Scientist: The target is a Levilactobacillus HTH marR-type domain-containing protein: MTQPENTQISHLMRQIMRKKQQLIHQHLKPFGEITAHQIMALSYINQHPGAIQQDLVTLTQRRAPTVSVMLKRFERDNLIVRKIPSDNNRNKEITLTEHGQEIVRSFQQATTATDELAIADFTPTQTAQLIALLTQMNQHLDV

The starting minibinder has 64 residues: DDDFFDDDDELTPEQMRAMLKAFAKMNEKRLGKKSKEFFKEAEAAYALGPQSFYYYLAEFLNSN

Folding the sequences together gives this model.
Amino acid sequence: MTQPENTQISHLMRQIMRKKQQLIHQHLKPFGEITAHQIMALSYINQHPGAIQQDLVTLTQRRAPTVSVMLKRFERDNLIVRKIPSDNNRNKEITLTEHGQEIVRSFQQATTATDELAIADFTPTQTAQLIALLTQMNQHLDV
Amino acid sequence: DDDFFDDDDELTPEQMRAMLKAFAKMNEKRLGKKSKEFFKEAEAAYALGPQSFYYYLAEFLNSN
């Protein structure tokens, strides 16, 4: 099948993005059914240990009961712990367990490995040229 | 039985923009001078689908 070169570029861009997402998802399968939204929430908690439920409500723009269900599921699956600080009785502070941290690390590793795999045999010059050409394409579409 | 809004596909554009505003405010130190770039990239990721969107936000949170 022969297609014009500009159409071929569009098809490849779509396929590359799909393959990247599939490889990241596949890498995370050993941790069970964890959605991209949950990875984002766990990543937030990883960067903000001691966050409270309201911080997640604000972050996700979801209703408090929805966030509460998510946090209960994280707790059930040993991804987080919730503790009342010794000097504060009102708000449980949320931190990742080691298992929760492992998921976040695995996501980071998957994204890095996928990006490296995509250009595994490129020279530094080829990578720089690709970035420059993609940058130009991006700028041309700023209308 | 419990209905999470558990399909990530169901975030409306309005909800997405509200989320990004909240996200930017909560991560203000990390954003620094890159706020404009963050919104552009996050909206582009949203256009590709909910998995792309949340993966981008997670990647941003995990960058140093």

Where does it sit?

Colleague: On a mostly helical site. Binder helix 4 lies against target Ala36, Ile39, Met40 and Phe107, and helix 2 against target Tyr44 and Thr58 through Gln61. All structures and outcomes here are predictions, with no measurements behind them. Each step changes the parent sequence, the best binder so far.

Scientist: Suppose we put glycine in place of Asp6, which lacks steady contacts, and arginine in place of Gln51, which touches target Gln21 and Ala36. What happens to binding?

Colleague: Probably little change, so the parent sequence stays. Arginine reaches target His25 but loses a hydrogen bond to Gln21's backbone, perhaps an even trade.

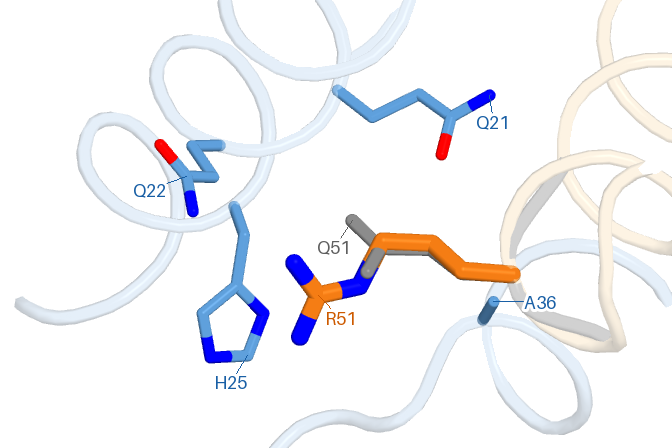
Arginine (orange) in place of Gln51 (gray), with target Gln21, His25 and Ala36 (blue). Each close-up shows one of several predicted models, with close polar atoms joined by dashes; the text counts only contacts that most of the models share.

Scientist: Take aspartate in place of Ala18, tyrosine of Met26, aspartate of Tyr55 and valine of Leu57. Their target partners include Gln61, Tyr44, Phe107 and Met40, respectively. An upgrade?

Colleague: No, a large predicted downgrade, with no reliable placement. Burying charge at binder position 55 may contribute, but no change is isolated.

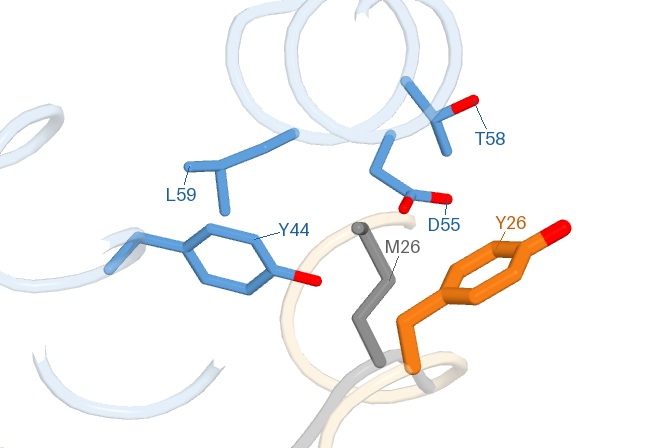
Tyrosine in place of Met26, overlaid on the earlier pose beside target Tyr44 and Leu59.

Scientist: How does the binder fare with serine in place of Thr12, glycine of Lys33, proline of Ser35 and phenylalanine of Tyr56, all without steady contacts?

Colleague: About equally, by prediction, so none is kept. The replacements also stay clear of the target, which probably explains it.

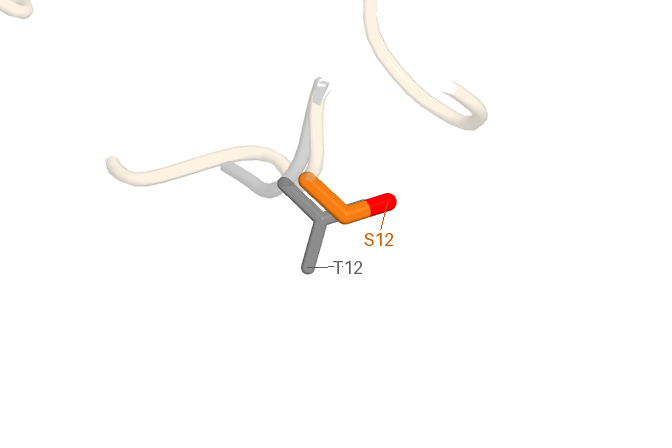
Serine in place of Thr12, with no target residue nearby.

Scientist: Sort this as stronger, weaker or unchanged: glutamate in place of Asp2, histidine of both Tyr54 and Ala58, and leucine of Glu59. Asp2 is free; the others cover target Met40, Phe107 and their neighbors.

Colleague: Much weaker, as computed, with no dependable pose. Histidine may overcrowd the space around binder Ala58.

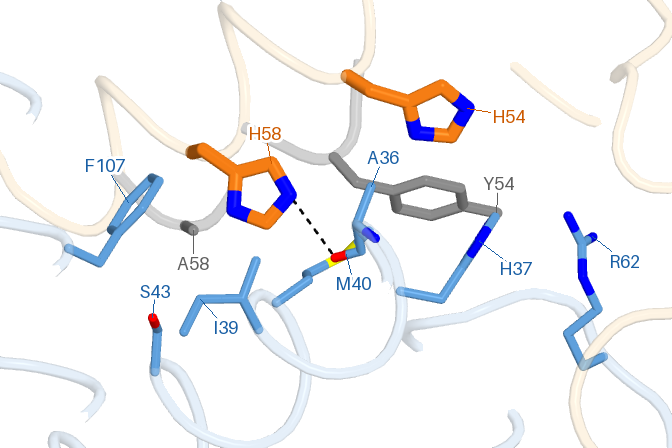
Histidines in place of Tyr54 and Ala58, near target His37, Met40 and Phe107.

Scientist: Suppose we put alanine in place of both Leu11 and Leu48, tyrosine of Phe23 and valine of Glu59. On the target, Leu11 meets Arg62, Leu48 grazes Met17, Phe23 meets Leu59, and Glu59 spans Phe107 and Thr111.

Colleague: Binding is expected to weaken. Contacts from these positions to target Arg62 and Thr111 vanish, and that to Leu59 fades, suggesting cumulative packing losses.

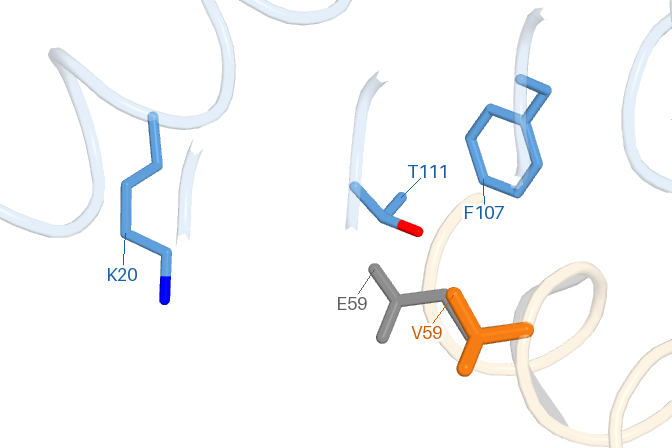
Valine in place of Glu59, near target Phe107 and Thr111.

Scientist: Is asparagine in place of both Asp2 and Asp8, serine of Met26 and histidine of Tyr54 an upgrade? The aspartates are free, Met26 touches target Tyr44, Asp55 and Leu59, and Tyr54 hydrogen-bonds to target Arg62.

Colleague: No, a predicted downgrade. Histidine keeps tyrosine's packing but loses that bond. Serine makes a backbone hydrogen bond to target His48, probably poor compensation for methionine's packing.

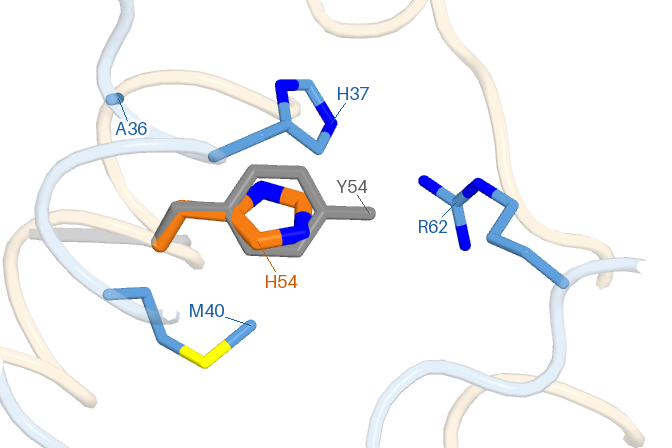
Histidine in place of Tyr54, near target His37, Met40 and Arg62.

Scientist: How about isoleucine in place of Met19, leucine of Met26, lysine of Arg30 and alanine of Ser52? On the target, Met19 touches Met40 and Leu59 through Gln61, Met26 lies against Tyr44, Arg30 hydrogen-bonds to Gln47, and Ser52 brushes Gln21.

Colleague: It fares better in prediction and becomes the parent sequence. Leu26 rests on target Tyr44, Thr58 and Leu59, and binder Asn27 hydrogen-bonds to target His48. Leucine may suit that largely nonpolar patch, but Ile19 and Lys30 lose contacts, so the cause is unclear.

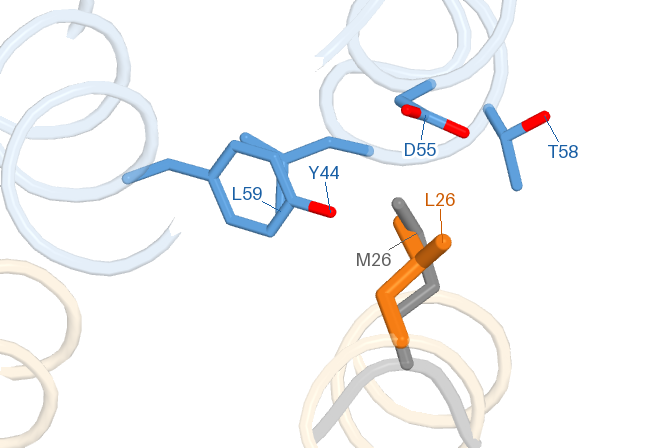
Leucine in place of Met26, near target Tyr44, Thr58 and Leu59.

Scientist: Stronger, weaker or unchanged: isoleucine in place of Leu48, now against target Met17, and tyrosine in place of Leu61, against target Ser43 and Tyr44?

Colleague: Weaker, as modelled. Isoleucine keeps its contact and tyrosine reaches target Gln47 and His48. However, binder Asn27 and Asn62 lose hydrogen bonds to target His48 and Ser43, possibly displaced by the ring.

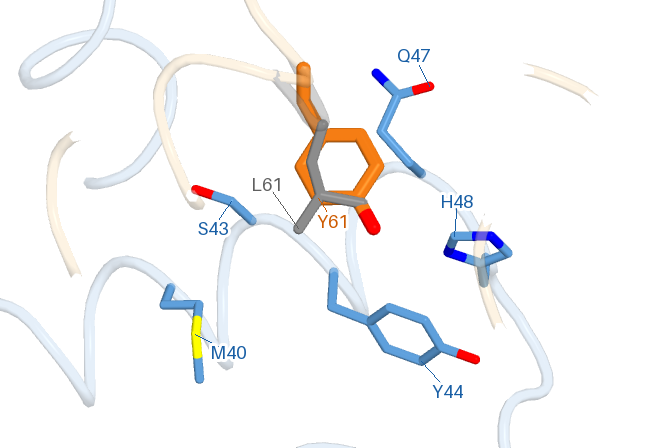
Tyrosine in place of Leu61, near target Ser43, Tyr44, Gln47 and His48.

Scientist: Suppose we introduce threonine in place of the free Asp3, arginine of Ile19, tyrosine of Phe23 and methionine of Leu57. The latter three touch target Gln61, Leu59 and Met40, respectively.

Colleague: Predicted binding weakens sharply. Arginine hydrogen-bonds to target Thr60's backbone but sits near target Arg62, so repulsion may contribute.

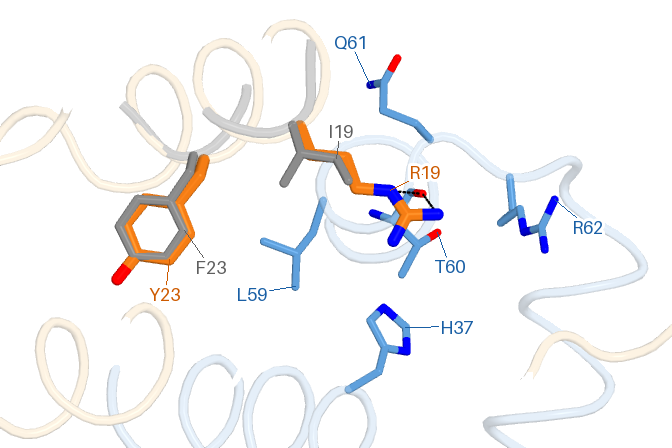
Arginine in place of Ile19 and tyrosine of Phe23, near target Leu59 through Arg62.

Scientist: Is glutamate in place of Asp6, with arginine in place of Ala58, an upgrade? Asp6 grazes target Thr35; Ala58 nestles against target Ile39, Met40 and Phe107.

Colleague: No, a steep predicted downgrade, with no trustworthy pose. A long, charged side chain probably cannot fit that hydrophobic spot.

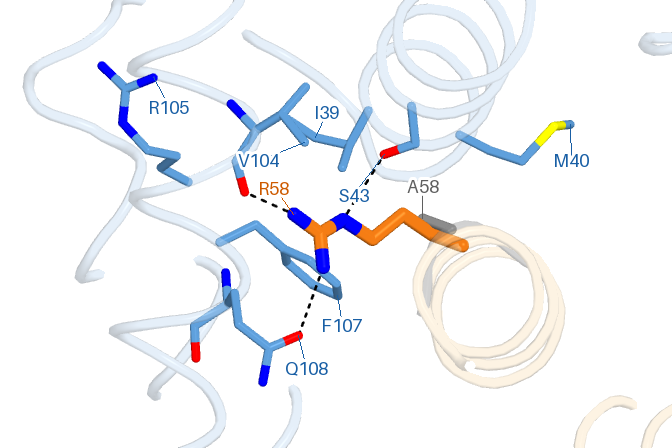
Arginine in place of Ala58, near target Ile39, Met40 and Phe107.

Scientist: How does arginine in place of Ala58 fare alongside serine in place of Asp6, methionine of Ile19 and leucine of Phe23? Those last two touch target Gln61 and Leu59.

Colleague: Far worse by prediction, and again its placement is uncertain. Suspicion falls on the shared arginine, though it never appears alone.

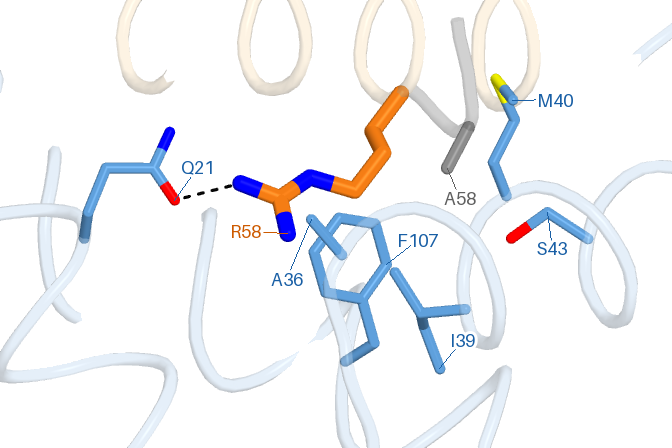
Arginine in place of Ala58, near target Ala36, Ile39 and Phe107.

Scientist: Which bin for alanine in place of Tyr54, on target Ala36, His37 and Met40, plus asparagine in place of Glu59, on target Phe107 and Thr111?

Colleague: Weaker predicted binder. Asparagine adds a hydrogen bond to Thr111, but alanine no longer reaches Met40, and the missing ring may matter more.

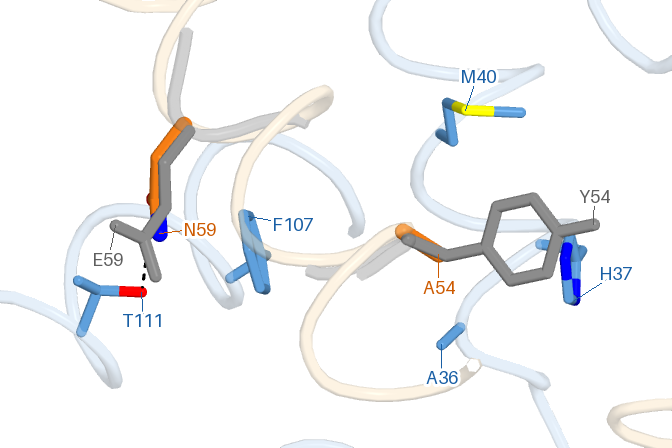
Alanine in place of Tyr54 and asparagine of Glu59, near target Met40 and Thr111.

Scientist: Suppose we put valine in place of Leu26, on target Tyr44, Thr58 and Leu59, and histidine in place of Tyr55, on target Ile24, Ala36 and Phe107.

Colleague: Binding is expected to weaken. Histidine keeps those partners and hydrogen-bonds to target Gln21, but valine loses Thr58, and binder Asn27 loses its bond to target His48. Valine may be too short.

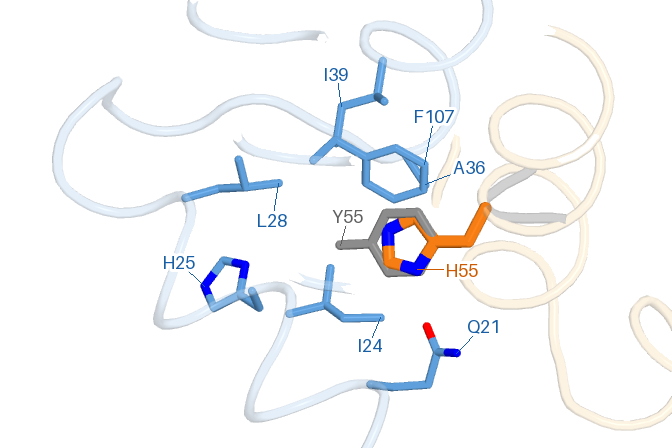
Histidine in place of Tyr55, near target Gln21, Ile24 and Phe107.

Scientist: Is valine in place of Phe38, off the interface, with phenylalanine in place of Leu48, on target Met17, an upgrade?

Colleague: Yes, a predicted upgrade, and both join the parent sequence. The ring may cover Met17 better, and binder Asp2 gains a salt bridge with target Arg73. Either change could be responsible.

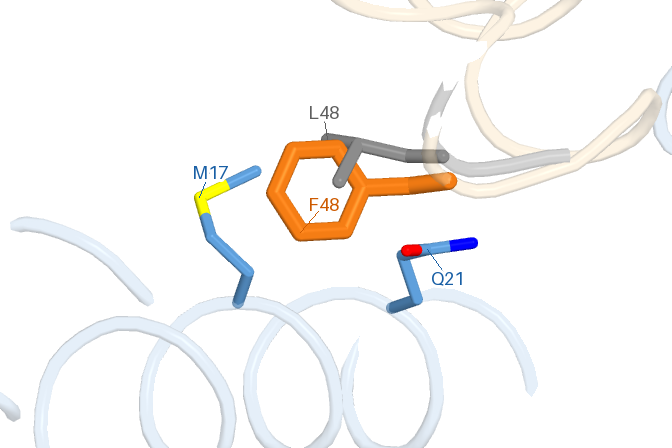
Phenylalanine in place of Leu48, near target Met17 and Gln21.

Scientist: How does serine in place of Phe5, now on target His37 and Met70, fare with leucine in place of Ala22, on target Thr58?

Colleague: Far worse, as computed. Leucine adds target Gln61, but serine makes no lasting contact and the new salt bridge disappears. The ring may anchor the binder's N-terminus.

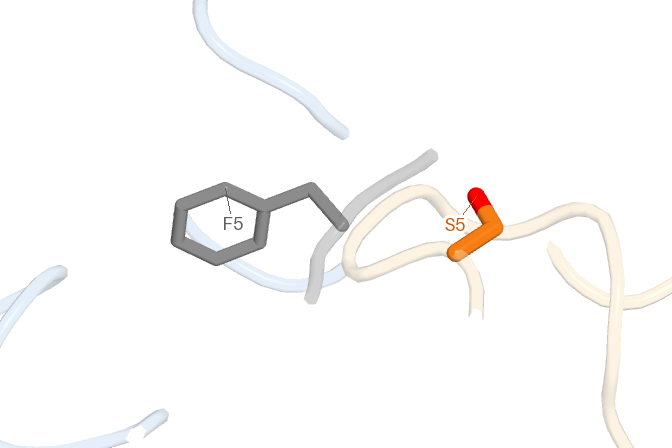
Serine in place of Phe5, with the old binder overlaid on the new pose and no target residue nearby.

Scientist: Which bin for glutamate in place of Asp1, serine of Phe5, arginine of Lys30 and valine of Phe48? Asp1 and Lys30 skim target Val69 and Gln47; the rings cover target His37, Met70 and Met17.

Colleague: Much weaker by prediction, with no reliable placement. Removing both rings is a plausible cause.

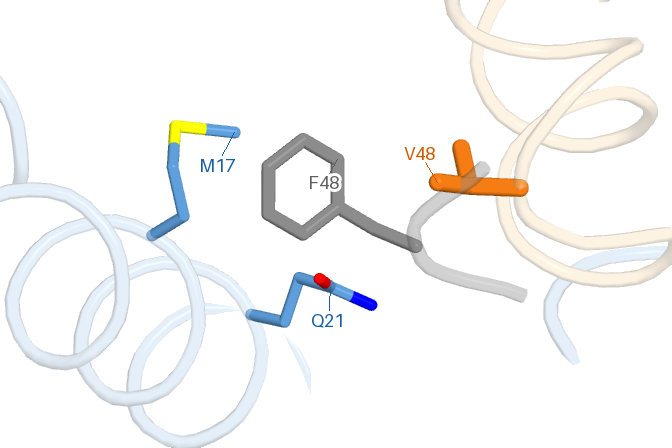
Valine in place of Phe48, overlaid on the earlier pose beside target Met17 and Gln21.

Scientist: Which design comes out best?

Colleague: The predicted best carries Ile19, Leu26, Lys30, Val38, Phe48 and Ala52: DDDFFDDDDELTPEQMRAILKAFAKLNEKKLGKKSKEVFKEAEAAYAFGPQAFYYYLAEFLNSN

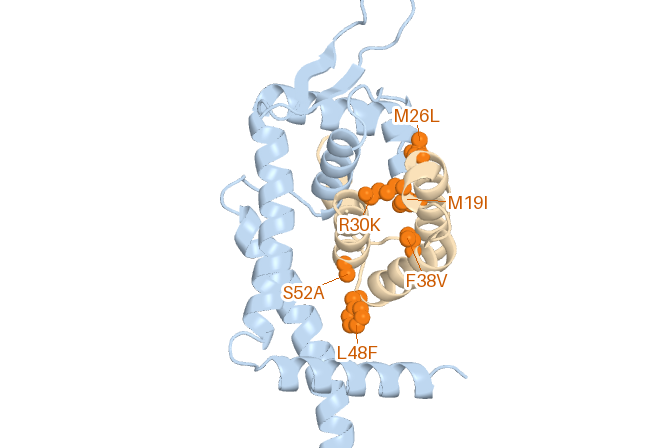
The final complex, with the target pale blue, the binder pale orange and changed side chains as orange spheres.

Scientist: So what does this target want?

Colleague: The predictions favor broad hydrophobic packing, though grouped changes make individual preferences tentative. In binder helix 4, that means aromatic Tyr54 on target His37 and Met40, aromatic Tyr55 on target Ile24 and Phe107, and tiny Ala58 against target Ile39 and Phe107. Elsewhere they favor Leu26 on target Tyr44 and Leu59, Phe48 on target Met17, and Phe5 on target His37 and Met70. Polar binder residues Asn27, Asn62 and Asp2 pair with target His48, Ser43 and Arg73.

On the binder, the predictions argue against bulk at 58, an aromatic ring at 61, negative charge at 55, positive charge at 19, and small side chains at 5, 26 or 54.